# A nanobody at a mixed site: greasy helix, charged edge, open strand

The target is a pyridoxamine 5'-phosphate oxidase family protein from Lactobacillus intestinalis. The site poses a mixed chemical problem. Helix residues offer oily side chains beside charged ones, while a nearby strand offers backbone groups that want hydrogen-bonding partners. A binder has to satisfy all of these at once. Every structure here is a computed model, and every binding effect is predicted by scoring such models, not measured.

Target sequence: MRKEIPVLTDDLIKEKFLDIIVASFQTMIFATIDDNNHGHSNAADIELRDGEKLVFSTIVNGAFYNRLKKHPYISITGLKGDKTMNSLAFTVNGKVKEVDSSYLNKIYETHPEMKDIDATDPDSSKDTLRPFAIEPIDGQVYY

Starting nanobody: DVQLQASGGGSVQAGGSLRLSCVASQNISDFLEVGWYRQVPGSQRERVALIIGIFTFYAGSVEGRFTISRDNAKNSIYLQMNNLKPEDSAVYYCRAEDDLSYWGQGTQVTVSS

The predicted pose of the binder on its target:
């Protein structure tokens, strides 16, 4: 369950931007490349923050997973709000790495609804998911 | 004692472009934050663009039109302003911050319709 964007001040954004991404955005656009240098987009969530890293998971051996293993760079973009409410738009570019399965345990602890999804989706389970961490290289934020 | 010298302001028609420069008296890599603010008479200074670490932060009103950059070798901070609008008219101040805030003297930007 994602929170509304807080009242945005310069100090809050400076200190809490990565926390706001995790707490307030649900679906983001993930961009990757394939072996032919063609871009691909898919929707997914960032599940955790670990220090300066952003953590997500995806199904092992799918097209997205395979692109990440071969081309370990990603761009993520989120947009939330409107002009009369708090608005935040961002792009974060980074390098990705598959990380230890303990991160998947932490995802399930933080997002217990994942167990309900596993029960209703035969392709989604803890055994089929693999966690990745994004180490940010740069980014742009509008607010 | 840090000194910031802003330049590049001027008068331009709506839709035009300007490039602001700010030269620092010491290495700008020493600062936690560098950026540009603007002020219209009778109002508080408002953030336009900041660089903090690997992230750049923009006011929503300048999205897609303004680009902040820096050149550490030249101790300079830049603001490229494209597609200027009359509401962008203001005095633009560069800022650098470590434990203290340091401000440039400002450069006037005037955009006519």
């Amino acid at each position: 369950m994602r929170k509304e964007i807080p009242v945005l001040t310069d100090d809050l954004i400076k200190e809490k931007f990565l926390d706001i991404i995790v707490a307030s955005f649900q679906t983001m656009i993930f961009a990757t490349i394939d072996d032919n240098n063609h871009g691909h987009s898919n929707a997914a969530d960032i599940e955790l923050r670990d220090g300066e890293k952003l953590v997500f998971s995806t199904i092992v051996n799918g097209a997205f997973y395979n692109r990440l293993k071969k081309h370990p760079y990603i761009s993520i973009t989120g947009l939330k709000g409107d002009k009369t409410m708090n608005s935040l738009a961002f792009t974060v570019n980074g390098k990705v790495k598959e990380v230890d399965s303990s991160y998947l345990n932490k995802i399930y602890e933080t997002h217990p609804e994942m167990k309900d999804i596993d029960a209703t989706d035969p392709d989604s389970s803890k055994d089929t998911l693999r966690p990745f961490a994004i180490e940010p290289i740069d980014g742009q934020v509008y607010y | 004692d840090v000194q910031l010298q802003a330049s590049g302001g001027g008068s331009v028609q709506a839709g035009g472009s300007l490039r602001l420069s700010c030269v620092a008296s010491q290495n700008i890599s020493d600062f936690l934050e560098v950026g540009w603010y603007r002020q219209v008479p009778g109002s508080q200074r408002e953030r336009v663009a900041l660089i903090i670490g690997i992230f750049t932060f923009y006011a929503g009103s300048v999205e897609g039109r303004f680009t902040i950059s820096r050149d550490n070798a030249k101790n300079s901070i830049y603001l490229q302003m494209n597609n200027l609008k009359p509401e962008d008219s203001a005095v633009y101040y560069c800022r650098a911050e470590d434990d203290l805030s340091y401000w440039g003297q400002g450069t006037q930007v005037t955009v006519s319709s």

Numbers count straight along each chain shown, not by an antibody scheme. In the starting model, binder CDR2 lies along target strand residues G139 to Y143, pairing backbone to backbone. Binder F55 and F57 point at oily target residues, binder R47 pairs with target D10, and binder E33 pairs with target K14. This design is the first running best.

## 1. I52L + F55L

Problem: Both replacements are in CDR2. I52 packs against target K14, and F55 against target F17, D138 and G139. Does I52L + F55L confer improved recognition of the target?

Solution: No, recognition is predicted to worsen greatly, and the starting design stays the running best. The model finds no trustworthy placement for the mutant, so its new contacts can't be read. One likely factor is that leucine at 55 gives up an aromatic ring, but the pair is not separated here.

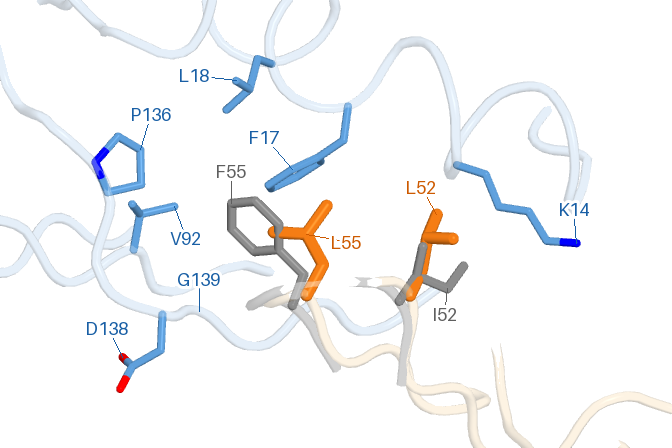
I52L and F55L laid onto the earlier design's pose, old side chains gray, new ones orange and target residues blue, including K14, F17 and G139. Each close-up shows one of several predicted models, with close polar atoms joined by dashes; the discussion ignores those that don't recur across predictions.

## 2. F55L + F57N + E97D

Problem: F55L returns with two companions. F57, also in CDR2, packs on target I13, V141 and Y143; E97, in CDR3, only grazes target K14. After these replacements, is the binding to the target going down?

Solution: Yes, it is predicted to go down, by a large margin, and the running best is unchanged. Again no reliable pose emerges. Asparagine is polar and smaller than phenylalanine, so it probably suits the oily surroundings of position 57 poorly. E97D keeps the negative charge, but its own effect is hidden.

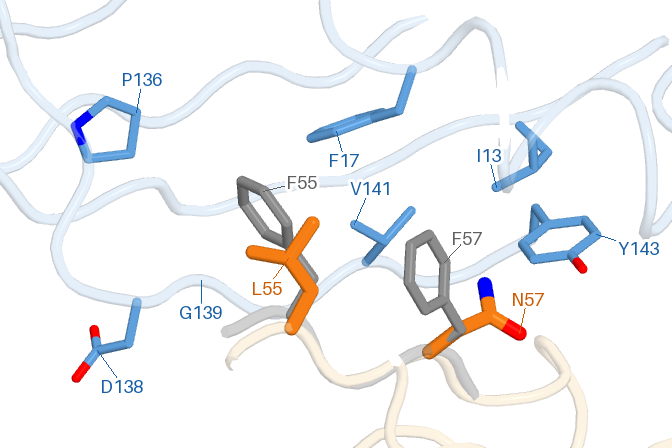
F55L and F57N laid onto the earlier design's pose, near target residues I13, F17, G139, V141 and Y143.

## 3. I52V + F55L

Problem: Here I52, which rests on target K14, becomes the slightly smaller valine, and F55, which covers target F17, D138 and G139, becomes leucine. Tell me whether this mutant gains or loses affinity for the target.

Solution: It is predicted to lose much affinity, and the starting design remains the running best. The interface is not modelled with confidence. F55L has now been present in three steep falls, which makes loss of the ring a reasonable suspect, though F55L has never been tried alone.

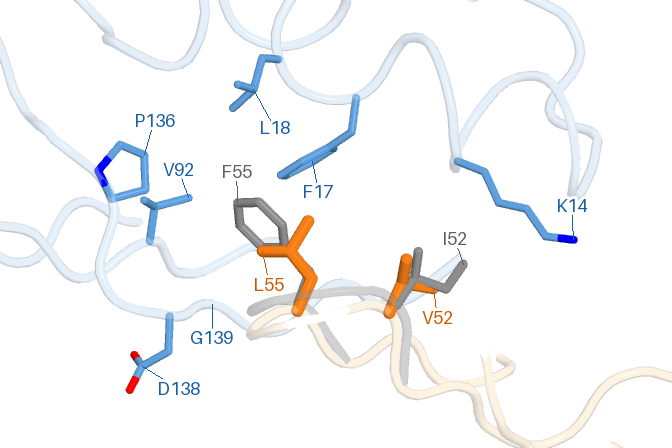
I52V and F55L laid onto the earlier design's pose, near target residues K14, F17, P136 and G139.

## 4. F57I

Problem: This single replacement swaps the CDR2 phenylalanine that packs on target I13, V141 and Y143 for a branched aliphatic residue. Thinking about F57I for the binder: worth it?

Solution: Probably not; binding is predicted to fall far, and the running best stands. No dependable pose is available for I57. Because nothing else changes, the loss belongs to this position. Isoleucine is just as oily, so greasiness alone is probably not enough; the size and flatness of the ring seem to matter.

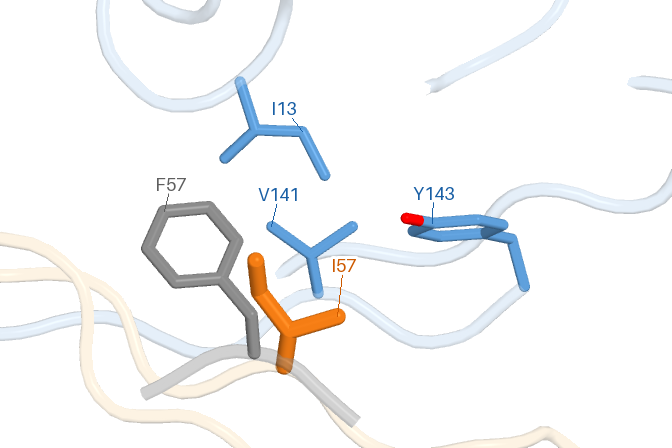
F57I beside target residues I13, V141 and Y143.

## 5. F55V + T56K

Problem: F55 packs on target F17, D138 and G139. Its neighbor T56 forms backbone-to-backbone hydrogen bonds with target G139 and V141, and its side chain bonds to the backbone of G139. What would you expect F55V + T56K to do to the strength of binding, if anything?

Solution: Probably weaken it severely, by prediction, so neither replacement is carried forward. The mutant's pose is too uncertain to show new contacts. Valine offers much less surface than phenylalanine, a likely handicap, but the lysine may contribute too.

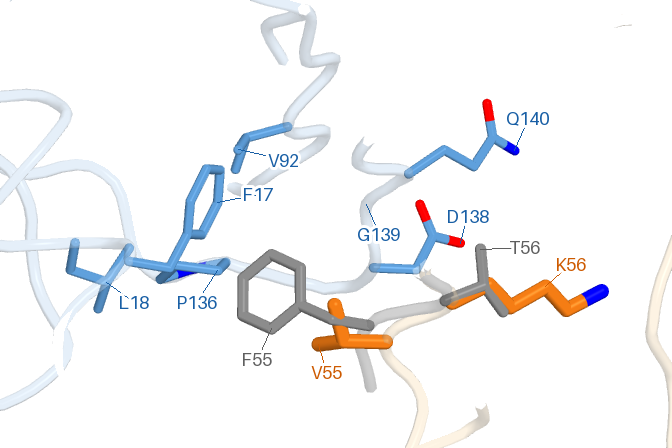
F55V and T56K laid onto the earlier design's pose, near target residues F17, P136, G139 and Q140.

## 6. G53K + I54V

Problem: G53, in CDR2, has no steady contact with the target. I54 packs on target P136, I137 and D138 and shares a backbone-to-backbone hydrogen bond with G139. Does G53K + I54V confer improved recognition of the target?

Solution: Yes, recognition is predicted to improve, and this mutant becomes the running best. K53 forms a salt bridge with target E52, while V54 keeps all the contacts of I54. The new pairing of opposite charges is the visible addition and may explain the gain, though the replacements are not tested apart.

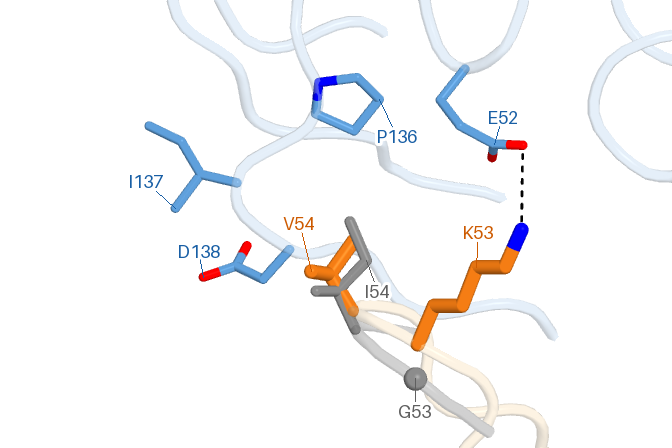
G53K and I54V beside target residues E52, P136, I137 and D138.

## 7. T56V + F57Y

Problem: T56 still holds target G139 and V141 through its backbone and G139 through its side chain. F57 now packs on target I13, F17, V141 and Y143. After T56V + F57Y, is the binding to the target going down?

Solution: Yes, far down by prediction, and the running best keeps T56 and F57. No convincing pose is found. Valine cannot replace threonine's side-chain hydrogen bond, and tyrosine brings a polar hydroxyl to an oily spot; either could hurt, and the data don't say which does.

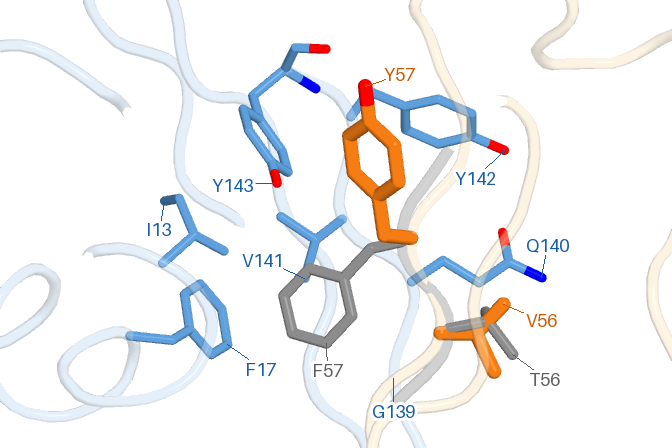
T56V and F57Y laid onto the earlier design's pose, near target residues I13, F17, G139, V141 and Y143.

## 8. E33L + Y58L

Problem: E33, in CDR1, packs on target K14 and forms a salt bridge with it. Y58, in CDR2, packs on target Y142 and bonds backbone to backbone with V141 and Y143. Tell me whether the E33L + Y58L mutant gains or loses affinity for the target.

Solution: It is predicted to gain affinity, and it becomes the running best. L33 has no steady contact, yet L58 keeps everything Y58 had. Elsewhere, binder Y37 now packs on and hydrogen-bonds to target D10, and the R47 side chain bonds to the backbone of L8. Some contacts to G139 and Y143 disappear. The new polar contacts may repay the lost salt bridge, but the split between the two replacements is unknown.

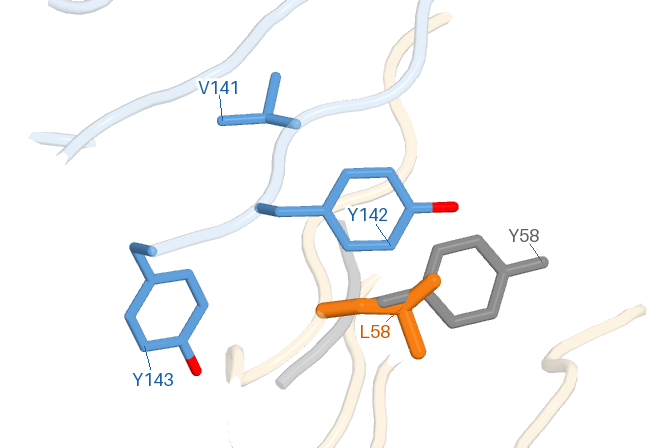
Y58L beside target residues V141, Y142 and Y143.

## 9. V54D

Problem: V54 packs on target P136, I137 and D138, with a backbone-to-backbone hydrogen bond to G139. Thinking about V54D for the binder: worth it?

Solution: Probably not; a large fall in binding is predicted, and V54 stays in the running best. The mutant has no reliable pose. As a lone replacement it isolates the problem: a negative charge likely sits badly against oily P136 and I137 and close to the like-charged D138.

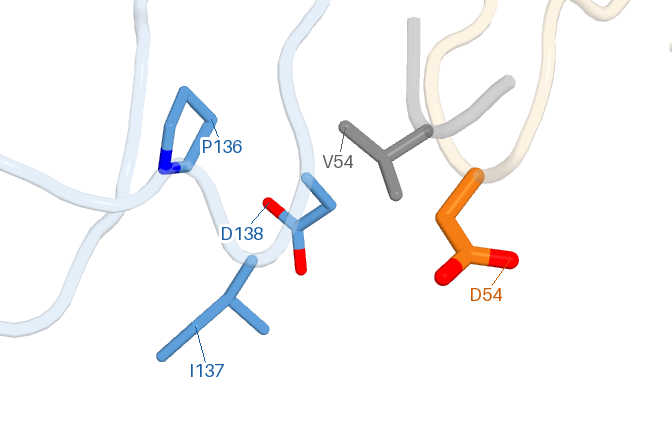
V54D laid onto the earlier design's pose, near target residues P136, I137 and D138.

## 10. F57L

Problem: In the running best, F57 packs on target I13, F17 and V141. Leucine is oily but has no ring. What would you expect F57L to do to the strength of binding, if anything?

Solution: Probably weaken it greatly, by prediction, so F57 is kept. This time the pose can be read: L57 packs on I13, V141 and Y143 but no longer on F17. The missing ring is a plausible cause, although so modest a change in contacts does not fully explain so large a loss.

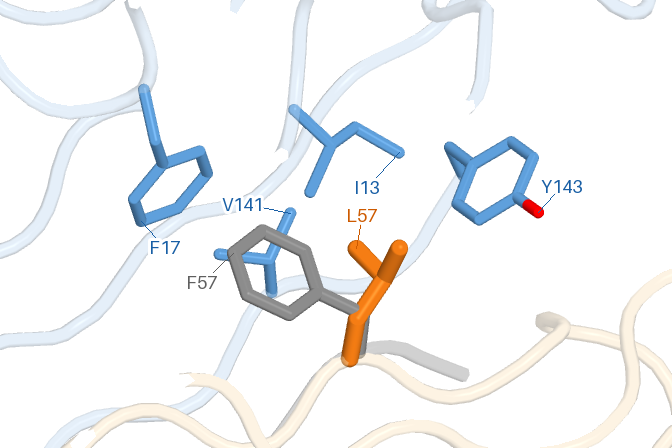
F57L beside target residues I13, F17, V141 and Y143.

## 11. L32Y + T56S

Problem: L32, in CDR1, scarcely meets target K14. T56 makes backbone-to-backbone hydrogen bonds with target G139 and V141. Does L32Y + T56S confer improved recognition of the target?

Solution: No, recognition is predicted to worsen, though less drastically than with F57L, and the running best is unchanged. Y32 now packs on K14, and S56 keeps both backbone bonds. The contacts therefore don't explain the loss, and neither replacement can be singled out.

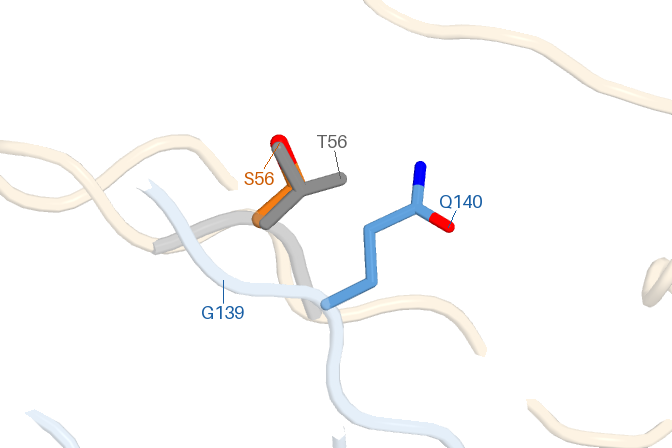
T56S beside target residues G139 and Q140.

## 12. F55Y + T56R

Problem: F55 now packs on target F17, L18, V92, P136 and G139, and T56 keeps its backbone bonds to G139 and V141. After F55Y + T56R, is the binding to the target going down?

Solution: No, it is predicted to stay about level, and the running best keeps F55 and T56. Y55 and R56 reproduce the old contacts exactly. Tyrosine retains the aromatic ring, which probably helps position 55 tolerate the change.

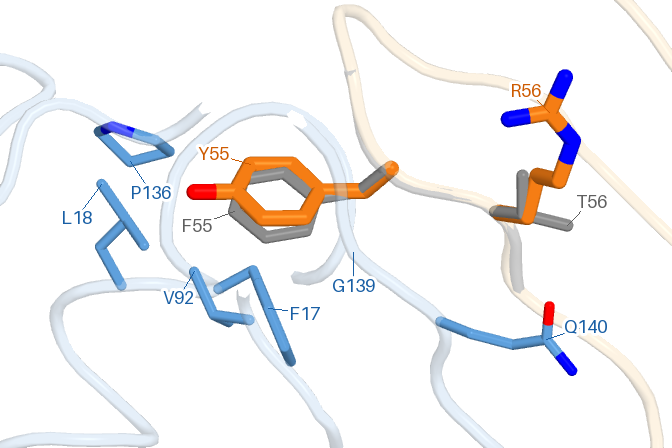
F55Y and T56R beside target residues F17, L18, V92, P136 and G139.

## 13. F57L + A59Y

Problem: F57L comes back with a partner. F57 packs on target I13, F17 and V141, and A59, at the end of CDR2, packs on Y143. Tell me whether this mutant gains or loses affinity for the target.

Solution: It is predicted to lose a great deal, so neither replacement is adopted. L57 again misses F17, while Y59 still packs on Y143. Binder R47 also loses its contacts with I13 and Y143. F57L alone was already costly, and tyrosine at 59 evidently doesn't rescue it.

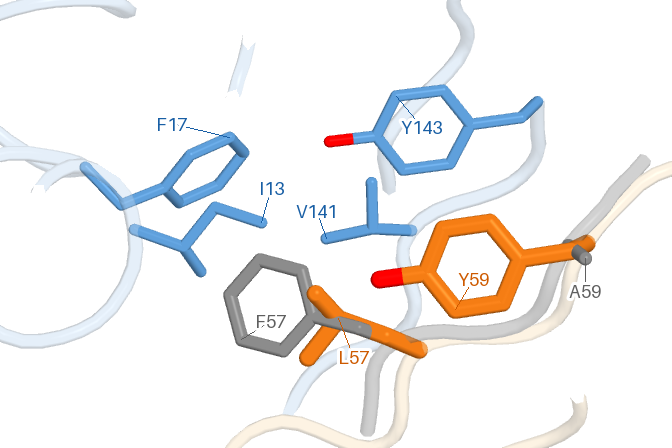
F57L and A59Y beside target residues I13, F17, V141 and Y143.

## 14. I52Y

Problem: I52 packs on target I13 and K14. This single replacement puts a larger, aromatic side chain with a hydroxyl there. Thinking about I52Y for the binder: worth it?

Solution: Probably, yes. A gain in binding is predicted, and I52Y joins the running best. Y52 keeps the packing on I13 and K14, and its side chain adds a hydrogen bond to the backbone of K14. That bond and the broader ring are the likely sources of the gain.

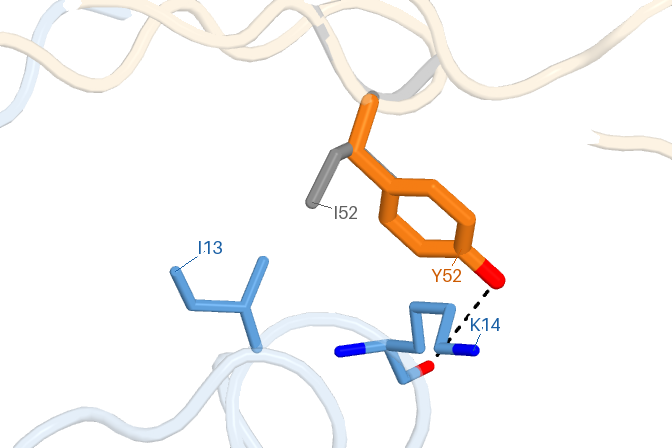
I52Y beside target residues I13 and K14.

## 15. F57E + R95K

Problem: F57 packs on target I13, F17, V141 and Y143. R95, in CDR3, forms a salt bridge with target D10 while lying near the like-charged K14. What would you expect F57E + R95K to do to the strength of binding, if anything?

Solution: Probably weaken it greatly, by prediction; the running best is retained. E57 loses I13 and F17, and R47 again loses I13 and Y143. K95 keeps the salt bridge to D10, so the charged residue in the oily spot is the likelier culprit, though the pair is not separated.

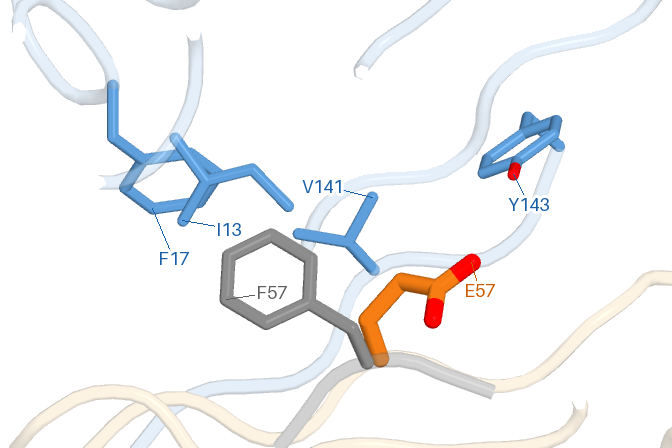
F57E beside target residues I13, F17, V141 and Y143.

## 16. Y52F + F55W + A59P

Problem: Y52 packs on target I13 and K14 and bonds to the backbone of K14. F55 packs on F17, L18, V92, P136 and G139, and A59 on Y143. Does Y52F + F55W + A59P confer improved recognition of the target?

Solution: Yes, recognition is predicted to improve, and this mutant becomes the running best. F52 keeps the packing but loses the hydrogen bond. W55 keeps its predecessor's contacts and adds I21, F90 and V141; P59 still packs on Y143. Tryptophan's larger aromatic surface is a likely contributor, but the three replacements are not tested separately.

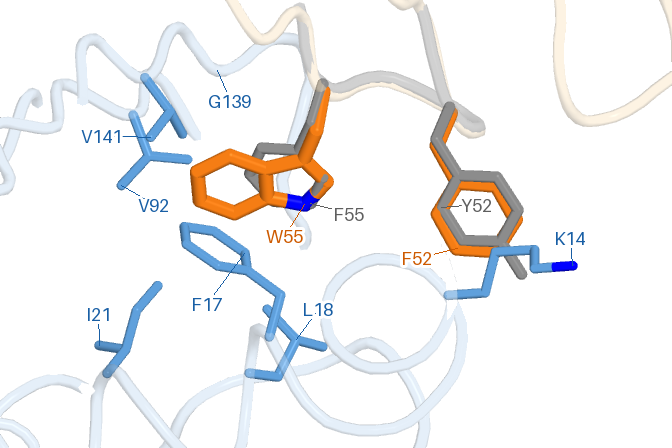
Y52F and F55W beside target residues K14, F17, L18, I21 and V141.

## The overall best

The last running best is the best overall, predicted to bind far better than the start. It carries E33L, I52F, G53K, I54V, F55W, Y58L and A59P.

Final nanobody: DVQLQASGGGSVQAGGSLRLSCVASQNISDFLLVGWYRQVPGSQRERVALIFKVWTFLPGSVEGRFTISRDNAKNSIYLQMNNLKPEDSAVYYCRAEDDLSYWGQGTQVTVSS

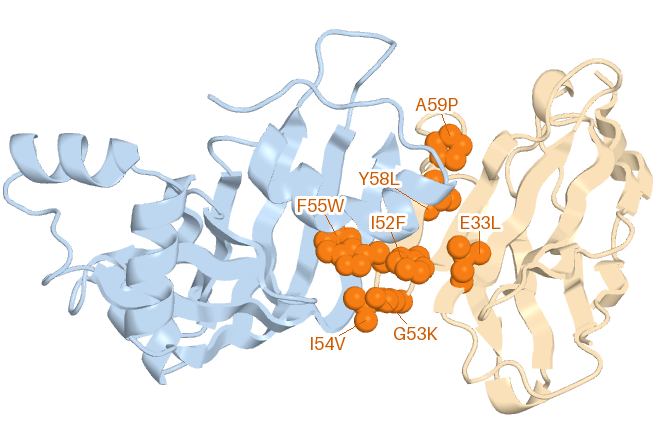
The whole final complex, target pale blue and binder pale orange, with orange spheres marking the side chains that differ from the start.

## What this target wants from a binder

The predictions favor a CDR2 that pairs with the target strand through its backbone and points aromatic side chains at the oily surface. Position 57 wants phenylalanine: isoleucine and leucine each fail alone, and sets containing asparagine, tyrosine or glutamate fail too. Position 55 favors a large ring. Tryptophan appears in a gain and tyrosine in a neutral pair, while leucine and valine appear only in losses.

Position 52 benefits from tyrosine, and phenylalanine also fits within a better set. Position 54 suits a compact oily residue such as valine and should not carry aspartate. Lysine at 53 can answer target E52. Leucine at 33 and 58, and proline at 59, come with gains, but only in company. Threonine at 56 is the safe choice, since no replacement there brings a predicted gain.

Around the rim, opposite charges are worth keeping: binder R47 and R95 face target D10, and in the final model E97 pairs with K14. Above all, avoid placing charge at 54 or 57, or trading away the ring at 57.